The binder covers a mostly helical surface on a MerR family transcription regulator from Lactobacillaceae. Exposed valine and leucine side chains make one part of this surface hydrophobic, while the neighbouring part is polar, with threonine, glutamine, histidine and arginine.

Target sequence: MDDEVAKYTTQEISVLVGMSVSQVHYYDRLGLIPNLRRSENGYRVFTEKNLIWMKNLKIFIDSEMPLKDIRQLTDLVVQGKQATAEKRQAIVEHHLKELEKKQAELKKQVAFMNGFIKTYQQMEKESDER

Starting binder sequence: SEKEKLFEKIIEVAISYLVREKDSDPDIDPNESKEELAERIRRFAEKKKDFNSPEDQAFMRRFIATFQ

Predicted starting complex, target first:
Amino acid sequence: MDDEVAKYTTQEISVLVGMSVSQVHYYDRLGLIPNLRRSENGYRVFTEKNLIWMKNLKIFIDSEMPLKDIRQLTDLVVQGKQATAEKRQAIVEHHLKELEKKQAELKKQVAFMNGFIKTYQQMEKESDER
Amino acid sequence: SEKEKLFEKIIEVAISYLVREKDSDPDIDPNESKEELAERIRRFAEKKKDFNSPEDQAFMRRFIATFQ
Repeated sequence: MDDEVAKYTTQEISVLVGMSVSQVHYYDRLGLIPNLRRSENGYRVFTEKNLIWMKNLKIFIDSEMPLKDIRQLTDLVVQGKQATAEKRQAIVEHHLKELEKKQAELKKQVAFMNGFIKTYQQMEKESDER
Repeated sequence: SEKEKLFEKIIEVAISYLVREKDSDPDIDPNESKEELAERIRRFAEKKKDFNSPEDQAFMRRFIATFQ
């Protein structure tokens, strides 16, 4: 498998993942992109493994996983993908529980907004029926 | 098709952003022109035209929202 061969430029990653090049650079500086290499000219070069990670990183960021937790996932992958799988699972499970809490809160907020709308619609009906 | 129109819009937004940022991007050969960069990204996107997973499309829409 040629997943260790450089295949993508930063600009191609930006397009494929939906990240700005500034975001890619920033996340690299934070240590959130494991095993990222540079060409002889100093340009970042991405393997197929790097692309898969960038897609995962985008999901973690968009779901608001704390950068500290993402860094921990990154460090664990570098330590040993198979050996640290149980630890990485626990981090993702905790984040899932946080997302489920947010989902429950949003459902309550939606219900309150529907109630407000019904109240305002009733006020409008009573004003028109006078 | 509506999928092809969305893909073209995503690529045009991406190219516009990348060209605008070219001179500050340390990962671009300084001898590559803005026109050459745009063409490189367009050719890359054409090779990926079968890139149609719902996940990837969702990410590309967020890309547009981020850069506009």

The binder has 68 residues and three helices. Its first loop meets target T10, Q11, H25 and R44, and aromatic side chains from its helices lie along target L16 to V21. All structures and effects on binding here come from computation, not from experiment. Each variant is made from the running best, initially the starting binder, and compared with it. Swaps always refer to binder residues.

## Variant 1: A14E/R62K

A14 in helix 1 grazes target V15, and R62 in helix 3 grazes target D62. Predicted affinity decreases sharply, and the binder cannot be placed reliably. A glutamate beside a hydrophobic valine is a plausible cause, though the swaps are not separated.

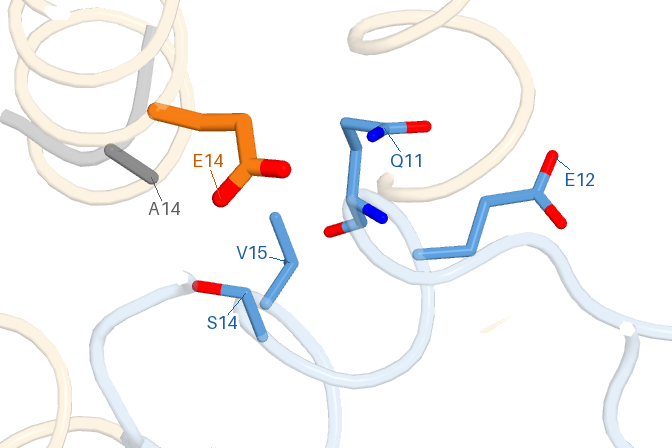
A14E is laid onto the earlier pose near target Q11 and V15, with the old side chain gray, the new one orange and target residues blue. Here and below, any dashes link polar atoms that lie close in one sampled model; the text counts only contacts that most of the models share.

## Variant 2: D27Q

Loop residue D27 hydrogen bonds to target T10, H25 and the backbone of R44, and forms a salt bridge with that arginine. With glutamine, predicted affinity is far lower. No dependable binding mode emerges. Glutamine can still hydrogen bond, so the site probably needs aspartate's charge, its shorter reach, or both.

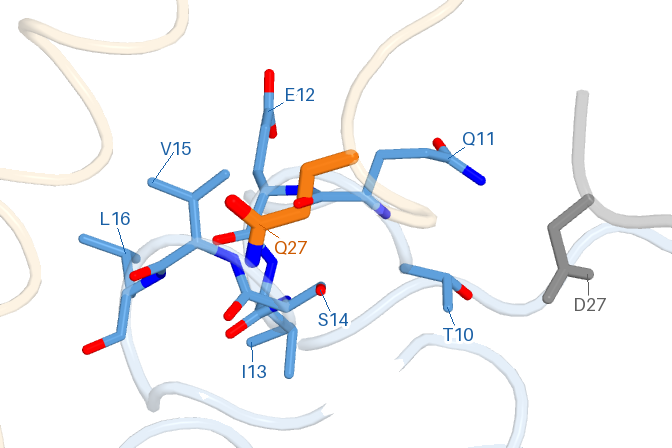
D27Q is superimposed on the earlier pose, with target T10 through L16.

## Variant 3: F59L/M60F

In helix 3, F59 rests against target V17 and K58, while M60 only brushes target V15. Predicted affinity is essentially unchanged, and neither swap is kept. L59 retains target K58 but loses V17, F60 reaches target V15 and L16, and binder K48 gains a hydrogen bond to target Y8. The gains may offset the loss.

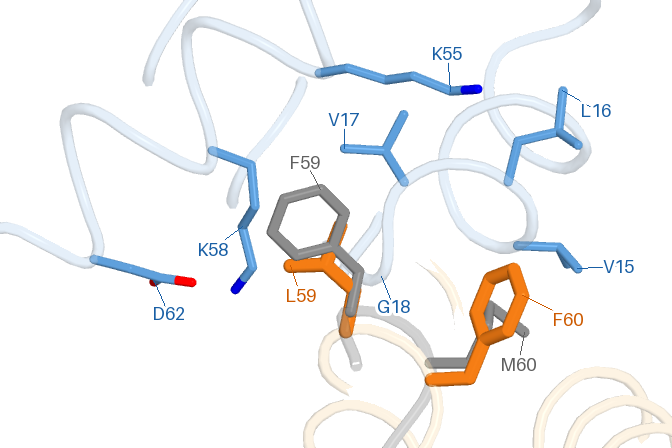
F59L/M60F is shown with target V15, L16, V17 and K58.

## Variant 4: Y17E/F44L

Y17 in helix 1 lies against target S20 and V21 and hydrogen bonds to the latter's backbone. F44 in helix 2 covers target Y8, E12 and L16. The pair is predicted to destabilize the complex, leaving its geometry uncertain. Either swap could be responsible, since each removes a broad aromatic surface.

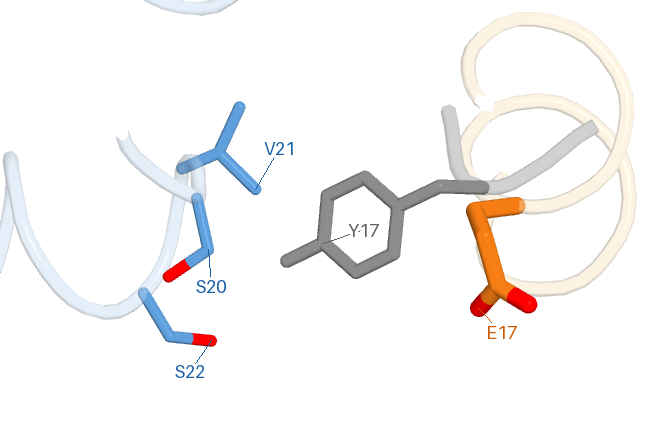
Y17E is placed on the earlier pose beside target S20, V21 and S22.

## Variant 5: I28A/D56W

Loop residue I28 contacts target Q11, and D56 in helix 3 just reaches target K55. Predicted affinity increases, making this the running best.

The new side chains make only glancing contact, A28 with target Q11 and Y43, and W56 with target V15 and L16. Elsewhere, binder D25 gains a hydrogen bond to target H25, binder L37 meets target Q11, and binder R40 forms a salt bridge with target E12. The benefit may come indirectly from better seating of the binder, and neither swap can be credited alone.

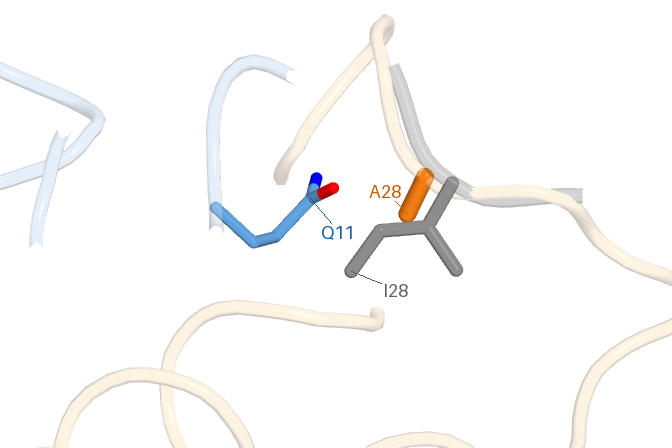
I28A is shown next to target Q11.

## Variant 6: E21F/F63Y

E21 in helix 1 touches target V21, and F63 in helix 3 sits over target G18 and M19. The modelled interface deteriorates severely. Without a trustworthy structure, contacts cannot tell us whether the new ring, the added hydroxyl or both are at fault.

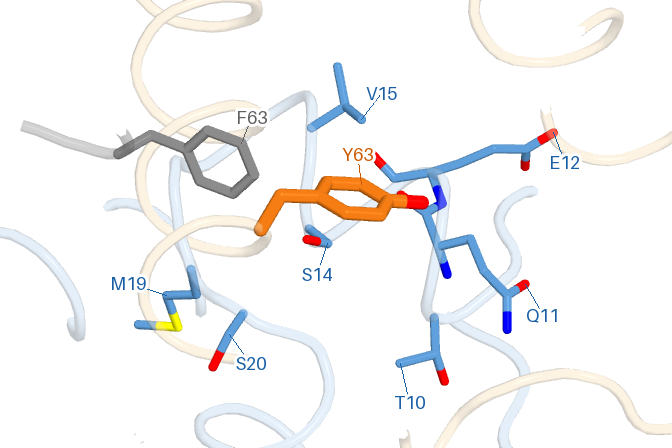
F63Y is overlaid on the earlier pose, with target S14, V15, M19 and S20.

## Variant 7: L18K

L18 in helix 1 leans on target Q11. Lysine lowers predicted affinity greatly, and the binder finds no clear position. Although glutamine is polar, packing against it may call for a compact nonpolar side chain, as a charge is costly to shield from water.

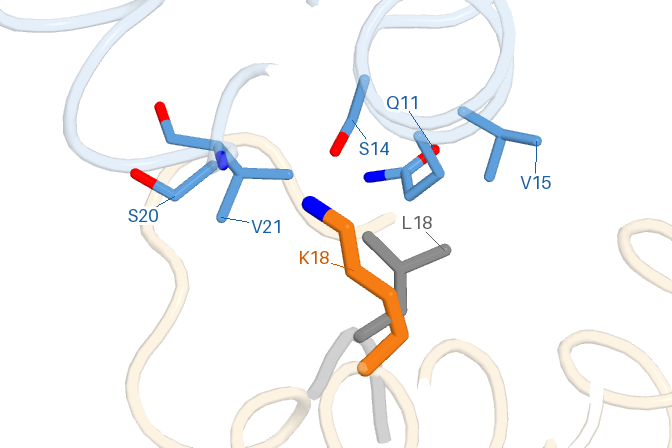
L18K is laid onto the earlier pose near target Q11, S14 and V21.

## Variant 8: I11K/K48L

I11 in helix 1 skims target V15. K48 in helix 2 hydrogen bonds to target Y8 and rests on target L16. Predicted affinity is much lower, with no reliable arrangement of the chains. Leucine cannot supply that hydrogen bond, and the new lysine brings charge near the hydrophobic patch; either may matter.

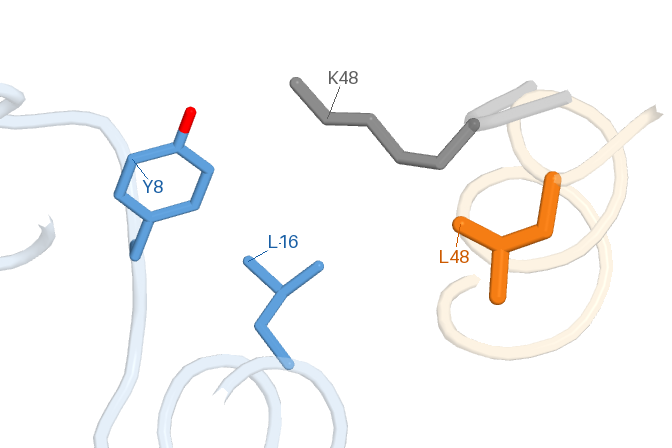
K48L is shown with target Y8 and L16.

## Variant 9: D25L/D27L

In the loop, D25 hydrogen bonds to target Q11 and H25 and touches target V21, while D27 engages target T10, H25 and R44. These swaps are predicted to destabilize the complex strongly. The new contacts are uncertain, but leucine, though similar in shape to aspartate, would presumably dismantle the polar network.

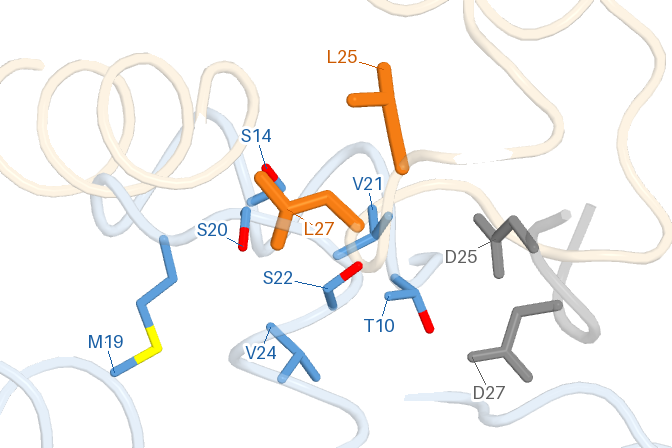
D25L/D27L is superimposed on the earlier pose, with target T10, S14 and V21.

## Variant 10: I10F

I10 in helix 1 has no consistent contact with the target. The modelled interface improves, and I10F joins the running best. F10 now reaches target V15, as does binder F63, and binder F67 gains target G18. Contacts from binder L37 to target Q11 and binder I41 to target E12 disappear. The larger ring probably helps by burying more of the exposed valine.

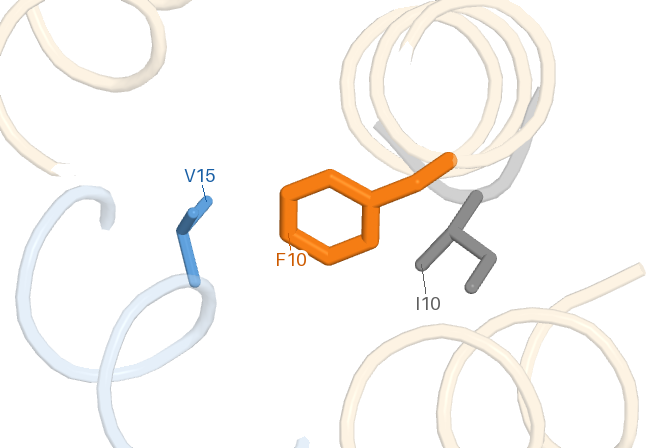
I10F is shown beside target V15.

## Variant 11: D27L/F67V

D27 holds target T10, H25 and R44, and now also makes a backbone hydrogen bond with target Q11. F67 in helix 3 spans target G18, M19 and S20. Predicted affinity decreases steeply, and no convincing complex forms in the model. Given D27Q, losing the aspartate could suffice, so the cost of F67V is unknown.

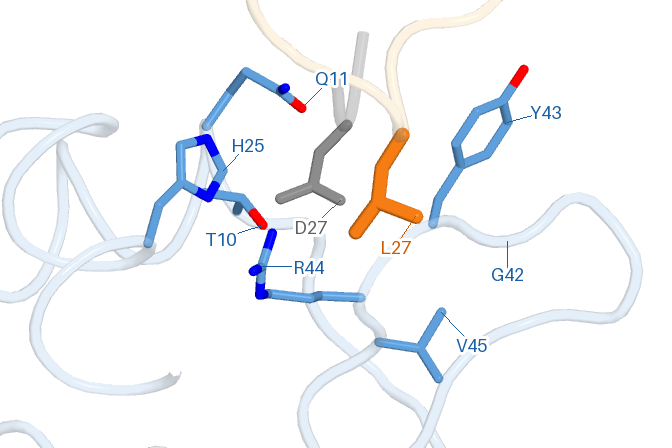
D27L is placed on the earlier pose among target T10, Q11, H25 and R44.

## Variant 12: A14E/D25P

A14 lightly touches target V15, and D25 contacts target Q11, H25 and V21. Here predicted affinity is far lower, and the binder's placement is unresolved. Proline cannot replace aspartate's hydrogen bonds and may distort the loop. A14E again accompanies a large loss, but its own effect is not isolated.

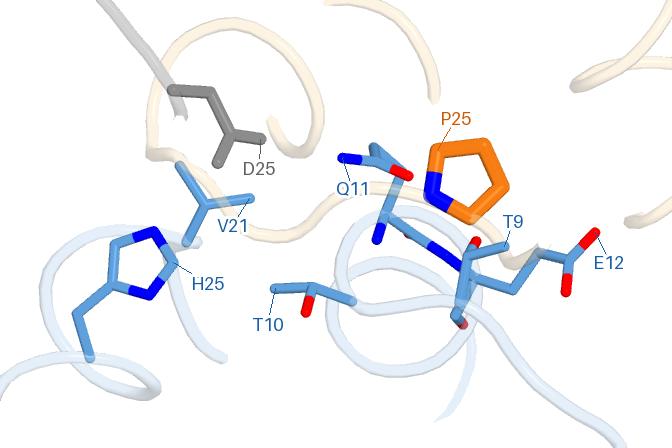
D25P is overlaid on the earlier pose near target Q11, V21 and H25.

## Variant 13: A45I/K49F

Neither A45 in helix 2 nor K49 in the following loop contacts the target consistently. Together the swaps are predicted to stabilize the complex, and both enter the running best. I45 meets target V15, F49 covers target V15 and L16, and binder K48 settles against target Y8. Fuller burial of the hydrophobic patch is the likely reason, although each swap's share is unknown.

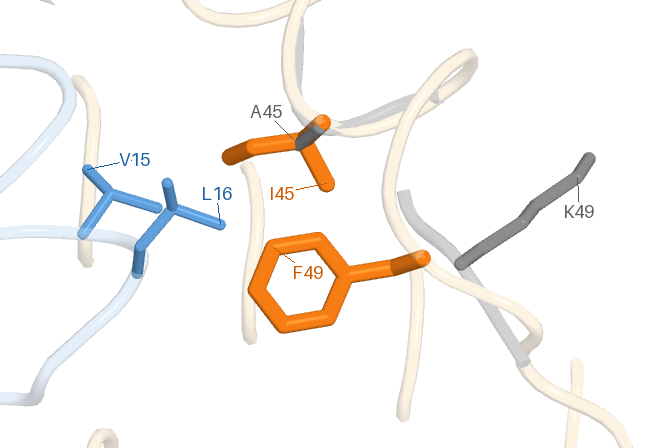
A45I/K49F is shown with target V15 and L16.

## Variant 14: I41R/F63D

I41 in helix 2 sits against target Q11, and F63 against target V15 and G18. The modelled interface deteriorates greatly, leaving no well-defined binding mode. Both swaps put charges where nonpolar side chains packed, which probably makes these positions harder to bury.

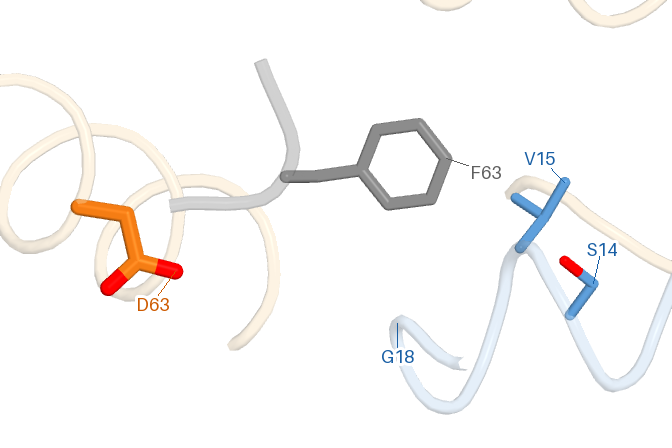
F63D is laid onto the earlier pose beside target S14, V15 and G18.

## Variant 15: P26E

P26, between the loop aspartates, rests on target H25. Predicted affinity stays about level, so the running best keeps proline. E26 preserves that contact and adds a salt bridge to target R44, while binder R40 gains a hydrogen bond to target Q11. These interactions may only repay the cost of displacing water and losing proline's rigidity.

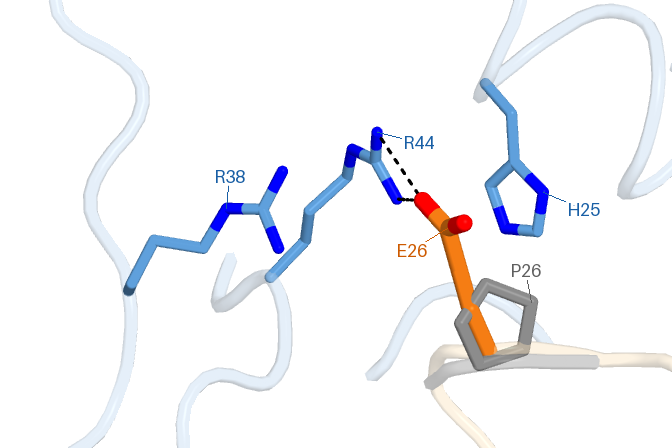
P26E is shown with target H25, R38 and R44.

## Variant 16: D25H

Binder D25 hydrogen bonds to target Q11 and H25 and lies against target V21. The swap brings a large decrease in predicted affinity. The new histidine keeps only the valine contact. Binder E21 also loses target V21, binder D27 its backbone hydrogen bond with target Q11, and binder K48 its packing against target Y8. A small, charged hydrogen bond acceptor seems necessary to seat the loop, consistent with the leucine and proline variants.

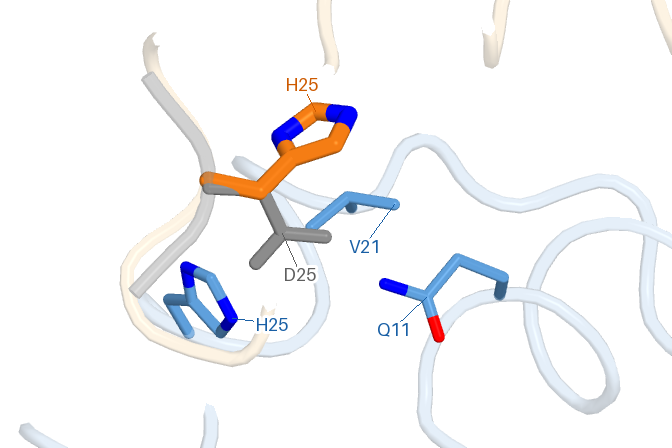
D25H is shown among target Q11, V21 and H25.

## Variant 17: Y17N/R40H

Y17 touches target S20 and hydrogen bonds to the backbone of target V21. R40 in helix 2 hydrogen bonds to target T9 and pairs with the charge of target E12. Predicted affinity is much lower, and the model offers no credible placement. Both replacements are shorter and may fail to reach these partners.

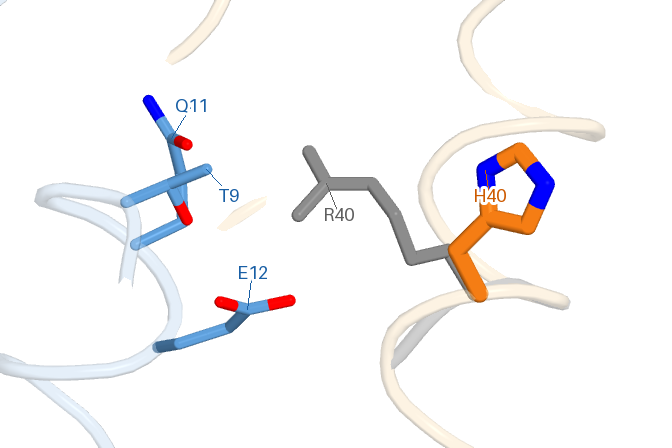
R40H is superimposed on the earlier pose near target T9, Q11 and E12.

## Variant 18: F59Y

F59 now lies across target L16, V17 and G18. The modelled interface is about as good as before, and the swap is not retained. Y59 touches target V17 and hydrogen bonds to the target backbone from V15 to G18. These bonds may simply replace bonds to water; together with the leucine variant, this suggests a tolerant position.

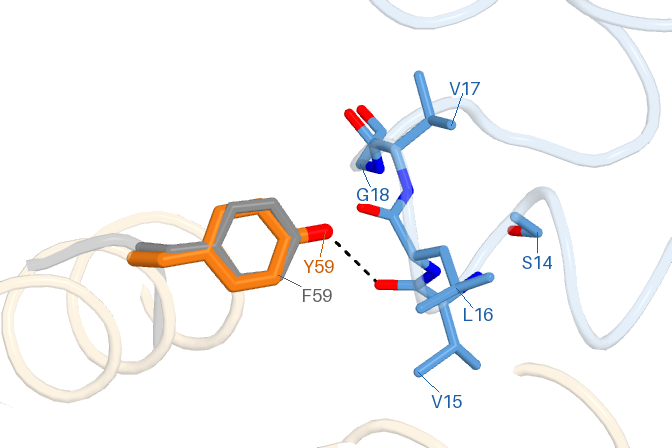
F59Y is shown along target S14 through G18.

## Variant 19: F63R

F63 covers target V15 and G18. With arginine, predicted affinity decreases. R63 keeps only the glycine contact, binder Y17 loses its bond to the target V21 backbone, and binder F67 leaves target S20. Binder E21 gains hydrogen bonds to target S22 and the V21 backbone, apparently too little to compensate. Phenylalanine likely suits this nonpolar spot better, in keeping with the tyrosine and aspartate variants.

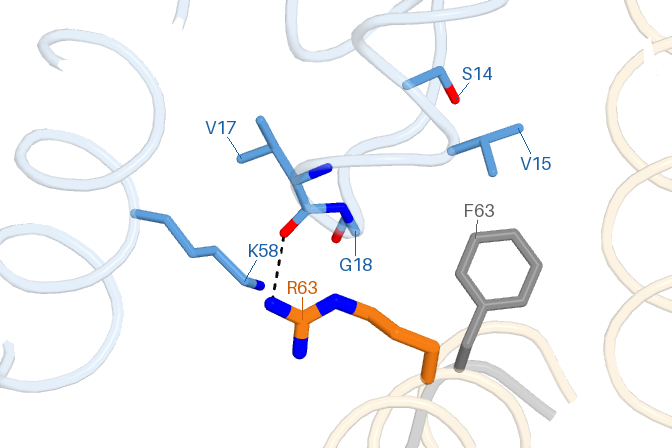
F63R is shown with target V15, V17, G18 and K58.

## What the target wants from a binder

The best design overall is variant 13, which carries I10F/I28A/A45I/K49F/D56W. Its predicted affinity is far higher than that of the starting binder, and its interface is modelled with confidence.

Final binder sequence: SEKEKLFEKFIEVAISYLVREKDSDPDADPNESKEELAERIRRFIEKKFDFNSPEWQAFMRRFIATFQ

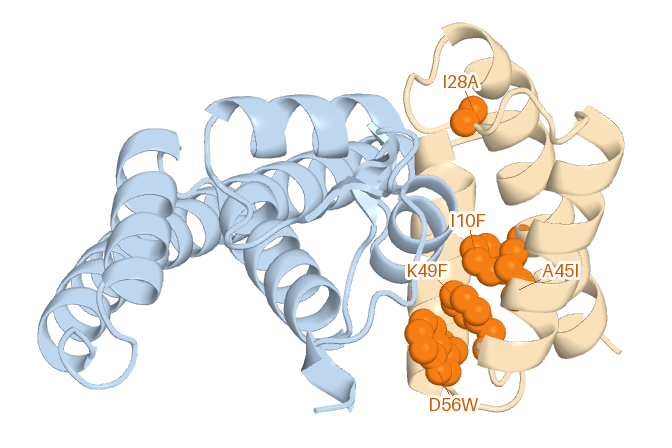
The final complex has the target in pale blue and the binder in pale orange, with side chains that differ from the start as orange spheres.

At the polar site formed by target T10, Q11, H25 and R44, the predictions favor aspartates at binder positions 25 and 27, with leucine at 18 against target Q11. Around target V15, L16 and G18, they favor large hydrophobic side chains: binder F10, F63 and the I45/F49 pair. Binder A28 and W56 are also favored as a pair, perhaps indirectly.

Binder Y17, R40, I41, F44, K48 and F67 extend the modelled interface and appear worth keeping, although the evidence comes only from paired swaps. Positions 26, 59 and 60 accept the replacements tried. The predictions argue against replacing either loop aspartate or introducing charge where nonpolar side chains pack, and they show that an extra hydrogen bond or salt bridge need not raise predicted affinity.